The starting design is a nanobody modelled against a DUF503 domain-containing protein from Actinomycetota, where it sits across a helix, a short loop and the strand that follows. Structures and outcomes throughout are computed predictions that no experiment has verified.

Target: MTRQAVAAVGCPVVAESRRGWRRHPASPRRGQRAYSPAPESTNDRRERFNGDVATGFIGIYSFELLFPESHSLKEKRMHLRSVKAQLTRRVACSIAEVDHHEVWQRTRLTLACVTREAGEAHRLLDEAERWLAGQDFDLIAHERDLVTLDD

Starting nanobody: QVQLQESGGGLVQPGGSLRLSCAASGFTISSGAMGWFRQAPGKEREFVAASLGAAGITNYADSVKGRFTISTDNAKNTVYLQMNSLNSGDTAVYYCAASERIRRRMTKPSDYDYWGQGTQVTVSS

Numbering runs sequentially along each chain, not by an antibody scheme. The binder's CDR1 residues Ser30 and Ser31 hydrogen-bond to target His142. In CDR2, Ala54, Ala55 and Ile57 meet the target helix at Asp126, Glu129 and Arg130. In CDR3, Ile102 rests on target Ala133 and pairs backbones with Leu139, while Arg101 and Arg103 form salt bridges with target Asp138, and Arg104 with Asp136.

Is the Ile102His/Arg103Val candidate predicted to bind better than the starting design? No, far worse, and it cannot be placed with confidence. Histidine puts a polar ring against target Ala133 and Leu139, and valine cannot keep the salt bridge to Asp138. Either mutation could be responsible.

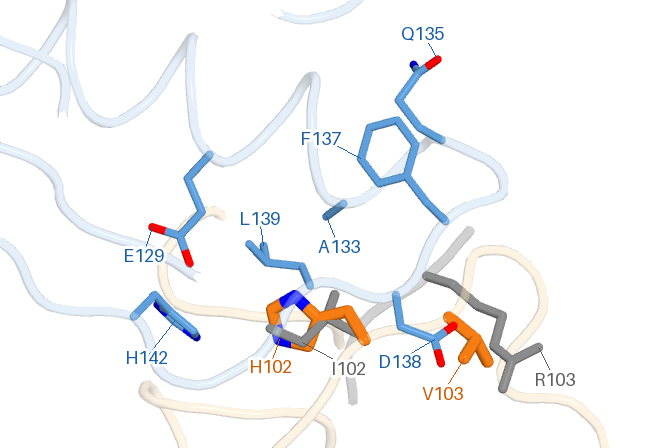
Ile102His/Arg103Val near target Ala133, Asp138 and Leu139, with old side chains gray, new ones orange and target residues blue. These views use one predicted model apiece and draw its polar contacts as dashes; the description keeps to bonds found in a majority of the models.

Which label fits the predicted effect of Leu52Tyr/Thr107Ser: beneficial, detrimental or neutral? Beneficial, and both mutations are carried forward. In CDR2, Leu52 only grazes target Glu129, whereas tyrosine packs against Ala133, although binder Ala55 loses some contact with the helix. CDR3 position 107 makes no lasting contact either way. Tyrosine is the likelier contributor, but this pair alone cannot show that.

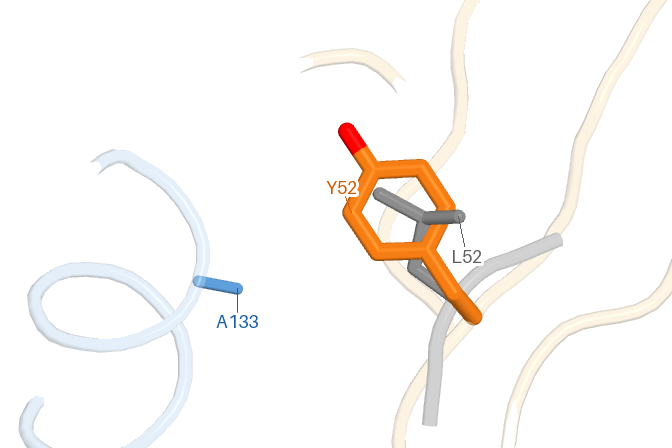
Leu52Tyr beside target Ala133.

Is Ile57Ala expected to be neutral for binding? No, it is detrimental. Isoleucine lies against target Arg130, whose long side chain offers a partly nonpolar surface. Alanine hardly reaches it, which probably explains the loss.

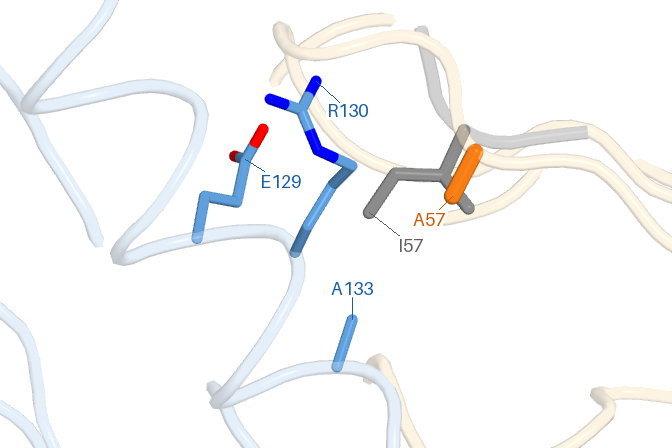
Ile57Ala with target Glu129, Arg130 and Ala133.

Would Ser31Tyr/Tyr52Gly make a stronger or weaker binder in the model? Much weaker. Tyr31 keeps the backbone hydrogen bond to target His142, but Gly52 gives up the packing on Ala133, and the binder shifts position. Losing that ring is a plausible cause, though the new bulk at 31 may also matter.

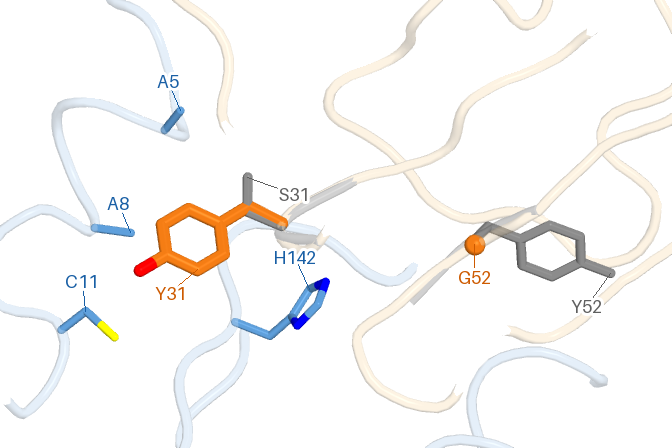
Ser31Tyr/Tyr52Gly, with the old binder laid onto the new pose and target Ala5, Ala8, Cys11 and His142 drawn.

Does Ser31Phe/Ala54Pro improve predicted binding over the best design so far? No, it is far poorer, with no reliable placement on the target. Ser31 and Ala54 make backbone hydrogen bonds to target His142 and Glu129, respectively. Proline lacks an amide hydrogen and restricts the loop, so it may disrupt the latter, but its effect cannot be separated from phenylalanine's.

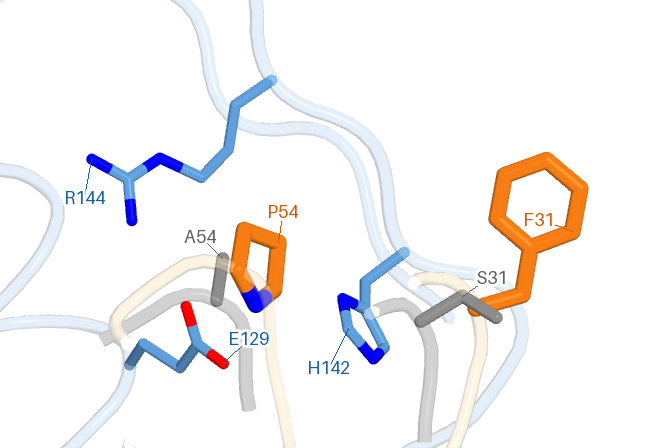
Ser31Phe/Ala54Pro near target Glu129, His142 and Arg144.

Is Ile102Tyr best called beneficial, detrimental or neutral for modelled binding? Strongly detrimental. Tyrosine keeps isoleucine's contacts with target Ala133 and Leu139, adds packing on His142 and hydrogen-bonds to Glu129. Binder Ala54 and Arg103 also gain contacts. These additions do not explain the outcome; perhaps the ring fits poorly in a space suited to isoleucine.

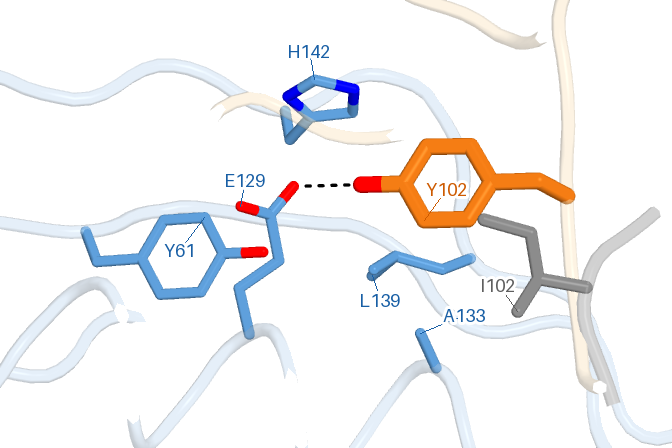
Ile102Tyr among target Tyr61, Glu129, Ala133, Leu139 and His142.

Is Ser31Arg/Arg101Ile a neutral change for predicted binding? No, it is beneficial, and both mutations are kept. Arg31 retains the hydrogen bond to target His142 and adds a salt bridge to Glu143. Arg101 by now packs only against target Ile140, while isoleucine covers both Ile140 and Asp138. Elsewhere, binder Ala54 reaches target Arg144, and binder Arg104 loses its backbone bond to Ala133. Neither mutation can take the credit alone.

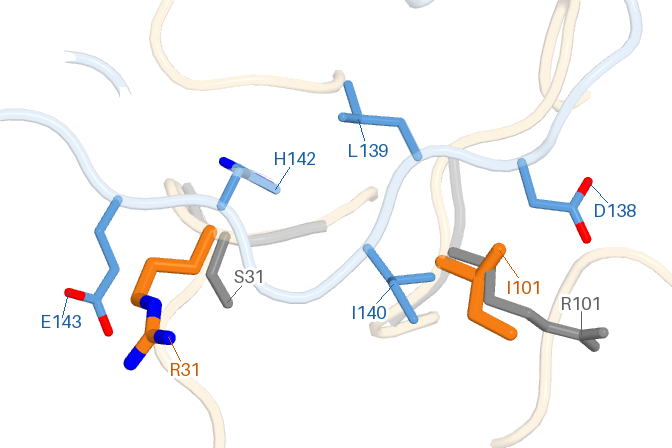
Ser31Arg/Arg101Ile along target Asp138, Ile140, His142 and Glu143.

With Tyr52Leu, is binding expected to be stronger or weaker? Much weaker. Restoring leucine trades the packing on target Ala133 for a glancing touch on Glu129, and renewed contact between binder Ala55 and Glu129 does not compensate. This reversal isolates tyrosine's value, which probably comes from laying a broad ring over the small alanine side chain.

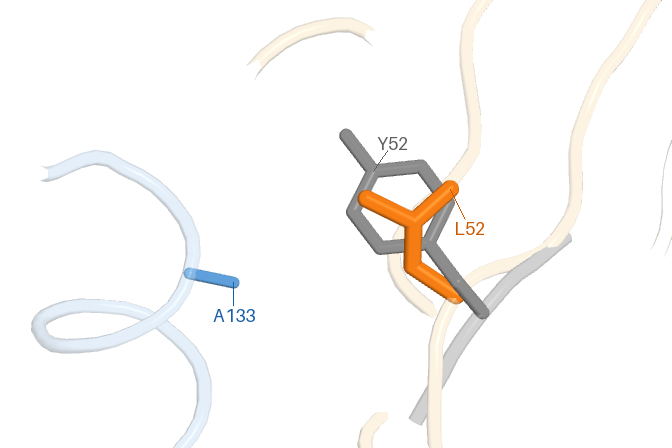
Tyr52Leu beside target Ala133.

Does Ile57Ala, made on the present background, give a better predicted binder than the best design so far? No, a far poorer one. Isoleucine here packs against both target Glu129 and Arg130. Alanine holds neither and the binder moves, suggesting that isoleucine helps seat CDR2 on the helix.

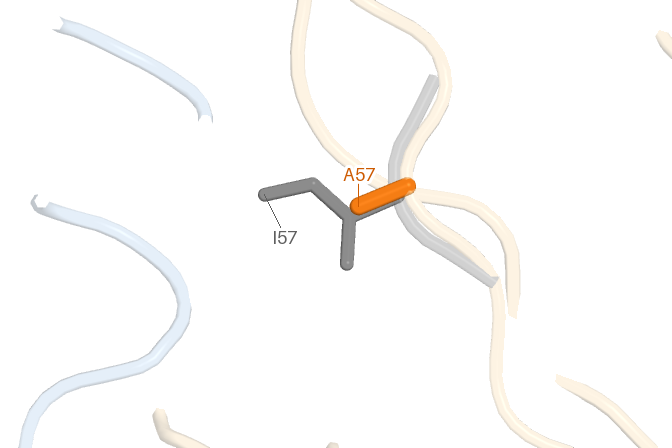
Ile57Ala, with the old binder laid onto the new pose and no target residue close enough to draw.

How should Ile57Lys be classed in the model: beneficial, detrimental or neutral? Strongly detrimental, with no trustworthy pose. Lysine has the length that alanine lacks, but it replaces compact nonpolar packing with a flexible, charged chain. Repulsion from target Arg130 may outweigh any attraction to Glu129.

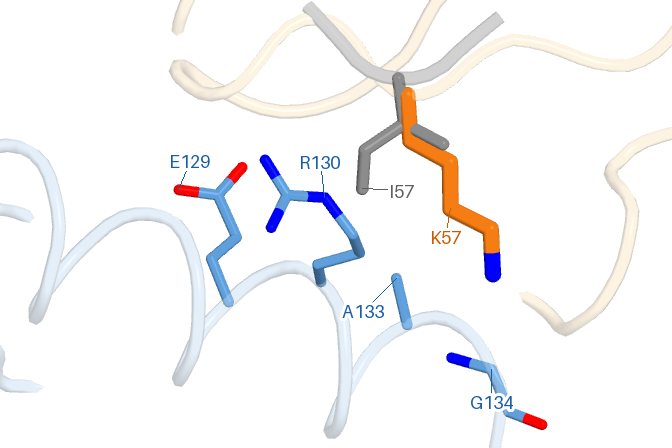
Ile57Lys near target Glu129, Arg130, Ala133 and Gly134.

Does Gly53Arg/Arg104Val leave predicted binding unchanged? No, it is very detrimental, and the model cannot settle on a placement. Gly53 just brushes target Glu129, and arginine might crowd that spot. Arg104 packs on target Gly134 and forms a salt bridge with Asp136, which valine cannot do. The two effects are not separated.

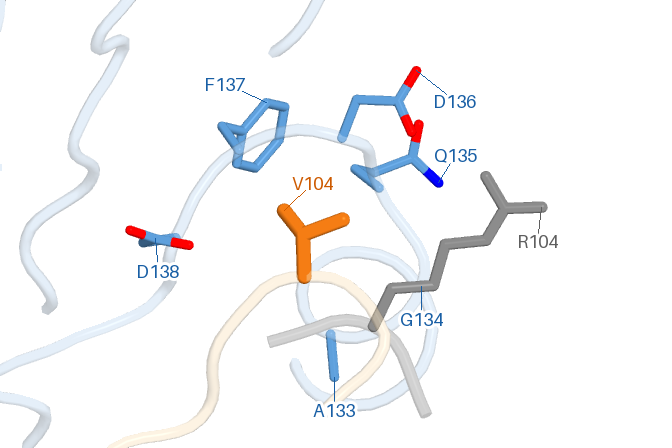
Arg104Val beside the target stretch from Ala133 to Asp138.

Would Ile102Leu strengthen or weaken modelled binding? It weakens it greatly. Leucine keeps the backbone pairing with target Leu139 and the packing on Leu139 and His142, but touches Glu129 in place of Ala133. Since the two side chains are isomers and tyrosine also fares badly, this site appears to select for shape as well as hydrophobicity.

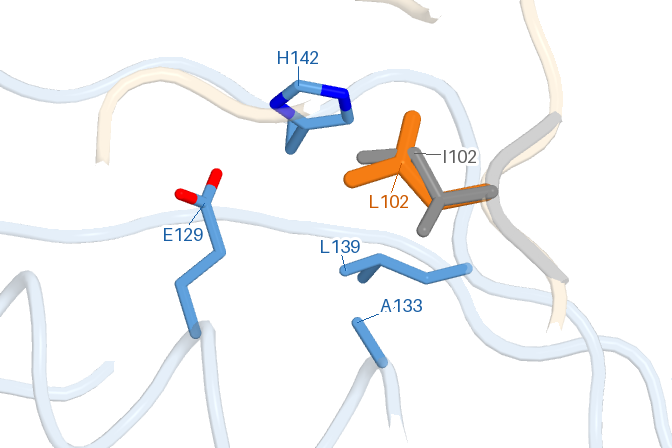
Ile102Leu, with the old binder laid onto the new pose, among target Glu129, Ala133, Leu139 and His142.

Is the Arg105Gly candidate predicted to outdo the best design so far? Yes, it is the better binder, and the mutation is carried forward. Neither residue at this CDR3 position contacts the target consistently, and binder Arg31 loses its salt bridge to Glu143, so the contacts do not explain the gain. Glycine may let the loop bend more comfortably.

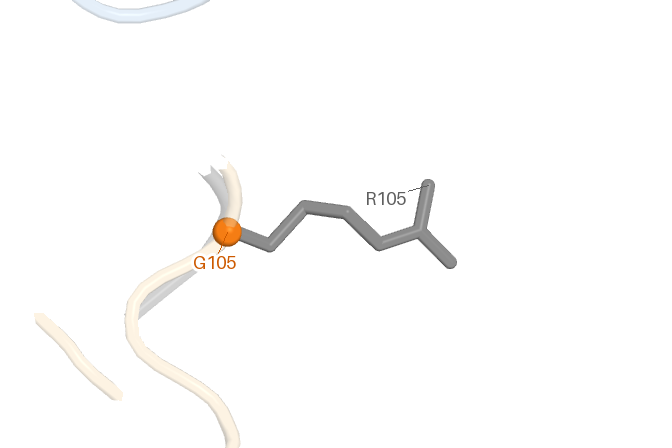
Arg105Gly, with no target residue close enough to draw.

Is the computed effect of Ile101Asn beneficial, detrimental or neutral? Strongly detrimental. Asparagine still touches target Ile140 but no longer packs on Asp138, and binder Arg31 exchanges its packing on His142 for a backbone hydrogen bond. A polar amide is probably a poor cover for the nonpolar Ile140.

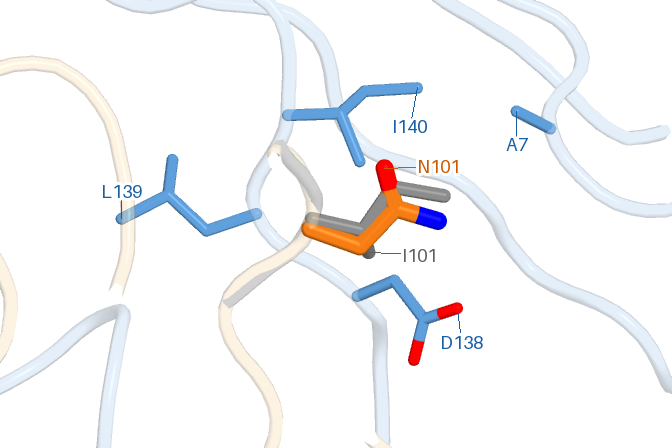
Ile101Asn, with the old binder laid onto the new pose, near target Ala7, Asp138, Leu139 and Ile140.

Is Arg31Leu neutral as far as predicted binding goes? Yes, about neutral, and arginine stays. Arginine packs against target His142 and hydrogen-bonds to its backbone, while leucine only skims Ala141 and His142. Those arginine contacts therefore seem dispensable here.

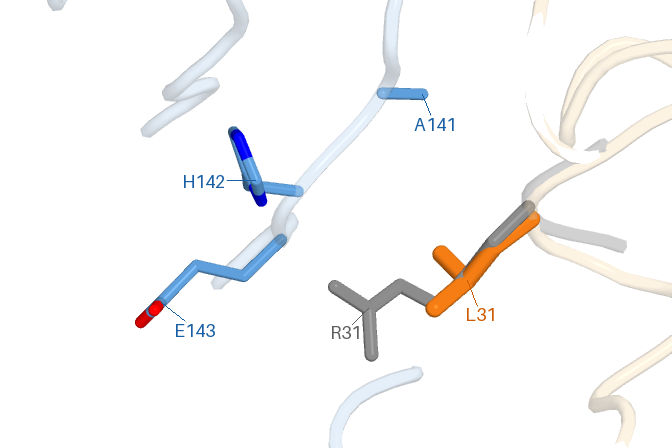
Arg31Leu beside target Ala141, His142 and Glu143.

Should Ala55Tyr be expected to bind more strongly or more weakly? Far more weakly. Alanine nestles against target Asp126 and Arg130, with backbone hydrogen bonds to Glu129 and Arg130. Tyrosine keeps only the Asp126 contact, and binder Arg31 lets go of His142 as Ile102 gains contact with it. The ring probably holds the CDR2 backbone away from the helix.

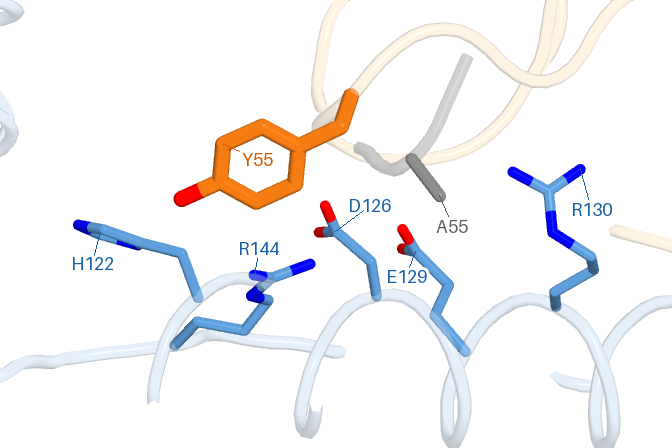
Ala55Tyr with target His122, Asp126, Glu129, Arg130 and Arg144.

Does Ile101Val make a better predicted binder than the best design so far? No, they are on par, and isoleucine is retained. Valine packs against the same target residues, Asp138 and Ile140. Set beside asparagine, this suggests that a branched, nonpolar side chain matters more than its exact length.

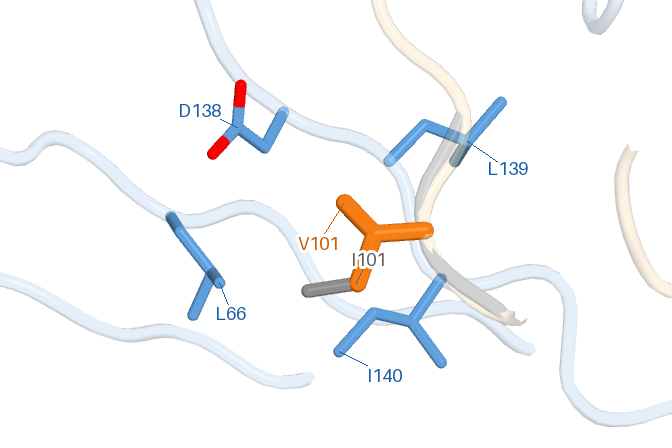
Ile101Val near target Leu66, Asp138, Leu139 and Ile140.

Which describes Arg31Ser/Arg103Pro in the predictions: beneficial, detrimental or neutral? Strongly detrimental, leaving the binder's position uncertain. Serine removes the arginine side chain lying on target His142. Proline removes the salt bridge to Asp138 and constrains the backbone next to binder Ile102. Serine is accommodated in earlier designs, so proline is the likelier cause, though it is not tested alone.

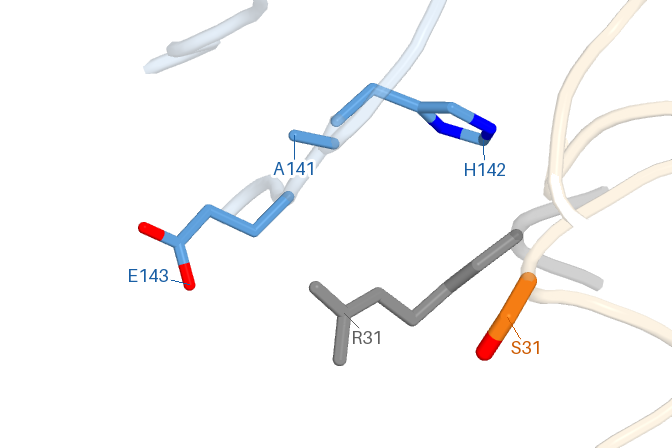
Arg31Ser beside target Ala141, His142 and Glu143.

The best design overall carries Ser31Arg/Leu52Tyr/Arg101Ile/Arg105Gly/Thr107Ser. It is predicted to bind far better than the starting design, with a confidently modelled interface.

Final nanobody: QVQLQESGGGLVQPGGSLRLSCAASGFTISRGAMGWFRQAPGKEREFVAASYGAAGITNYADSVKGRFTISTDNAKNTVYLQMNSLNSGDTAVYYCAASEIIRRGMSKPSDYDYWGQGTQVTVSS

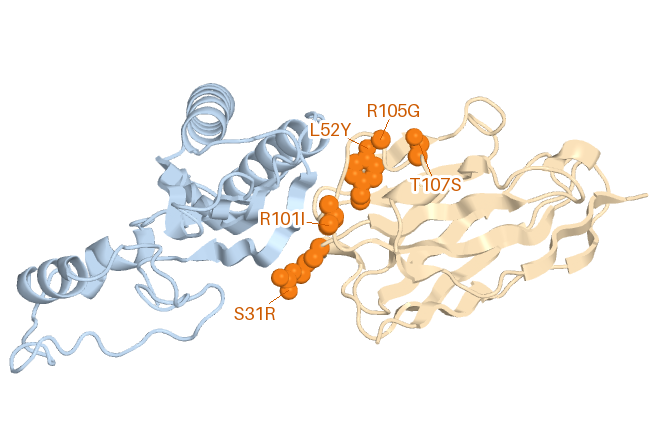
The whole final complex, with the target pale blue, the binder pale orange and side chains that differ from the start as orange spheres.

Against this target's helix, the predictions favor a binder with tyrosine at 52 to cover Ala133, isoleucine at 57 to lie on Arg130, and a small residue at 55 that lets the backbone hydrogen-bond to Glu129 and Arg130. Along the strand, they favor isoleucine or valine at binder position 101 over target Ile140, and specifically isoleucine at 102 against Ala133 and Leu139. Binder Arg103 and Arg104 complement target Asp138 and Asp136 and look worth keeping, though each is replaced only alongside another mutation. Position 31 accepts arginine or leucine, and glycine is preferred to arginine at 105.

The predictions disfavor leucine at 52, bulk at 55, a shortened or positively charged side chain at 57, a polar amide at 101, and leucine or tyrosine at 102. Proline at 54 or 103 is suspect, on the evidence of paired mutations only. Close fit appears to matter more to this target than added contacts.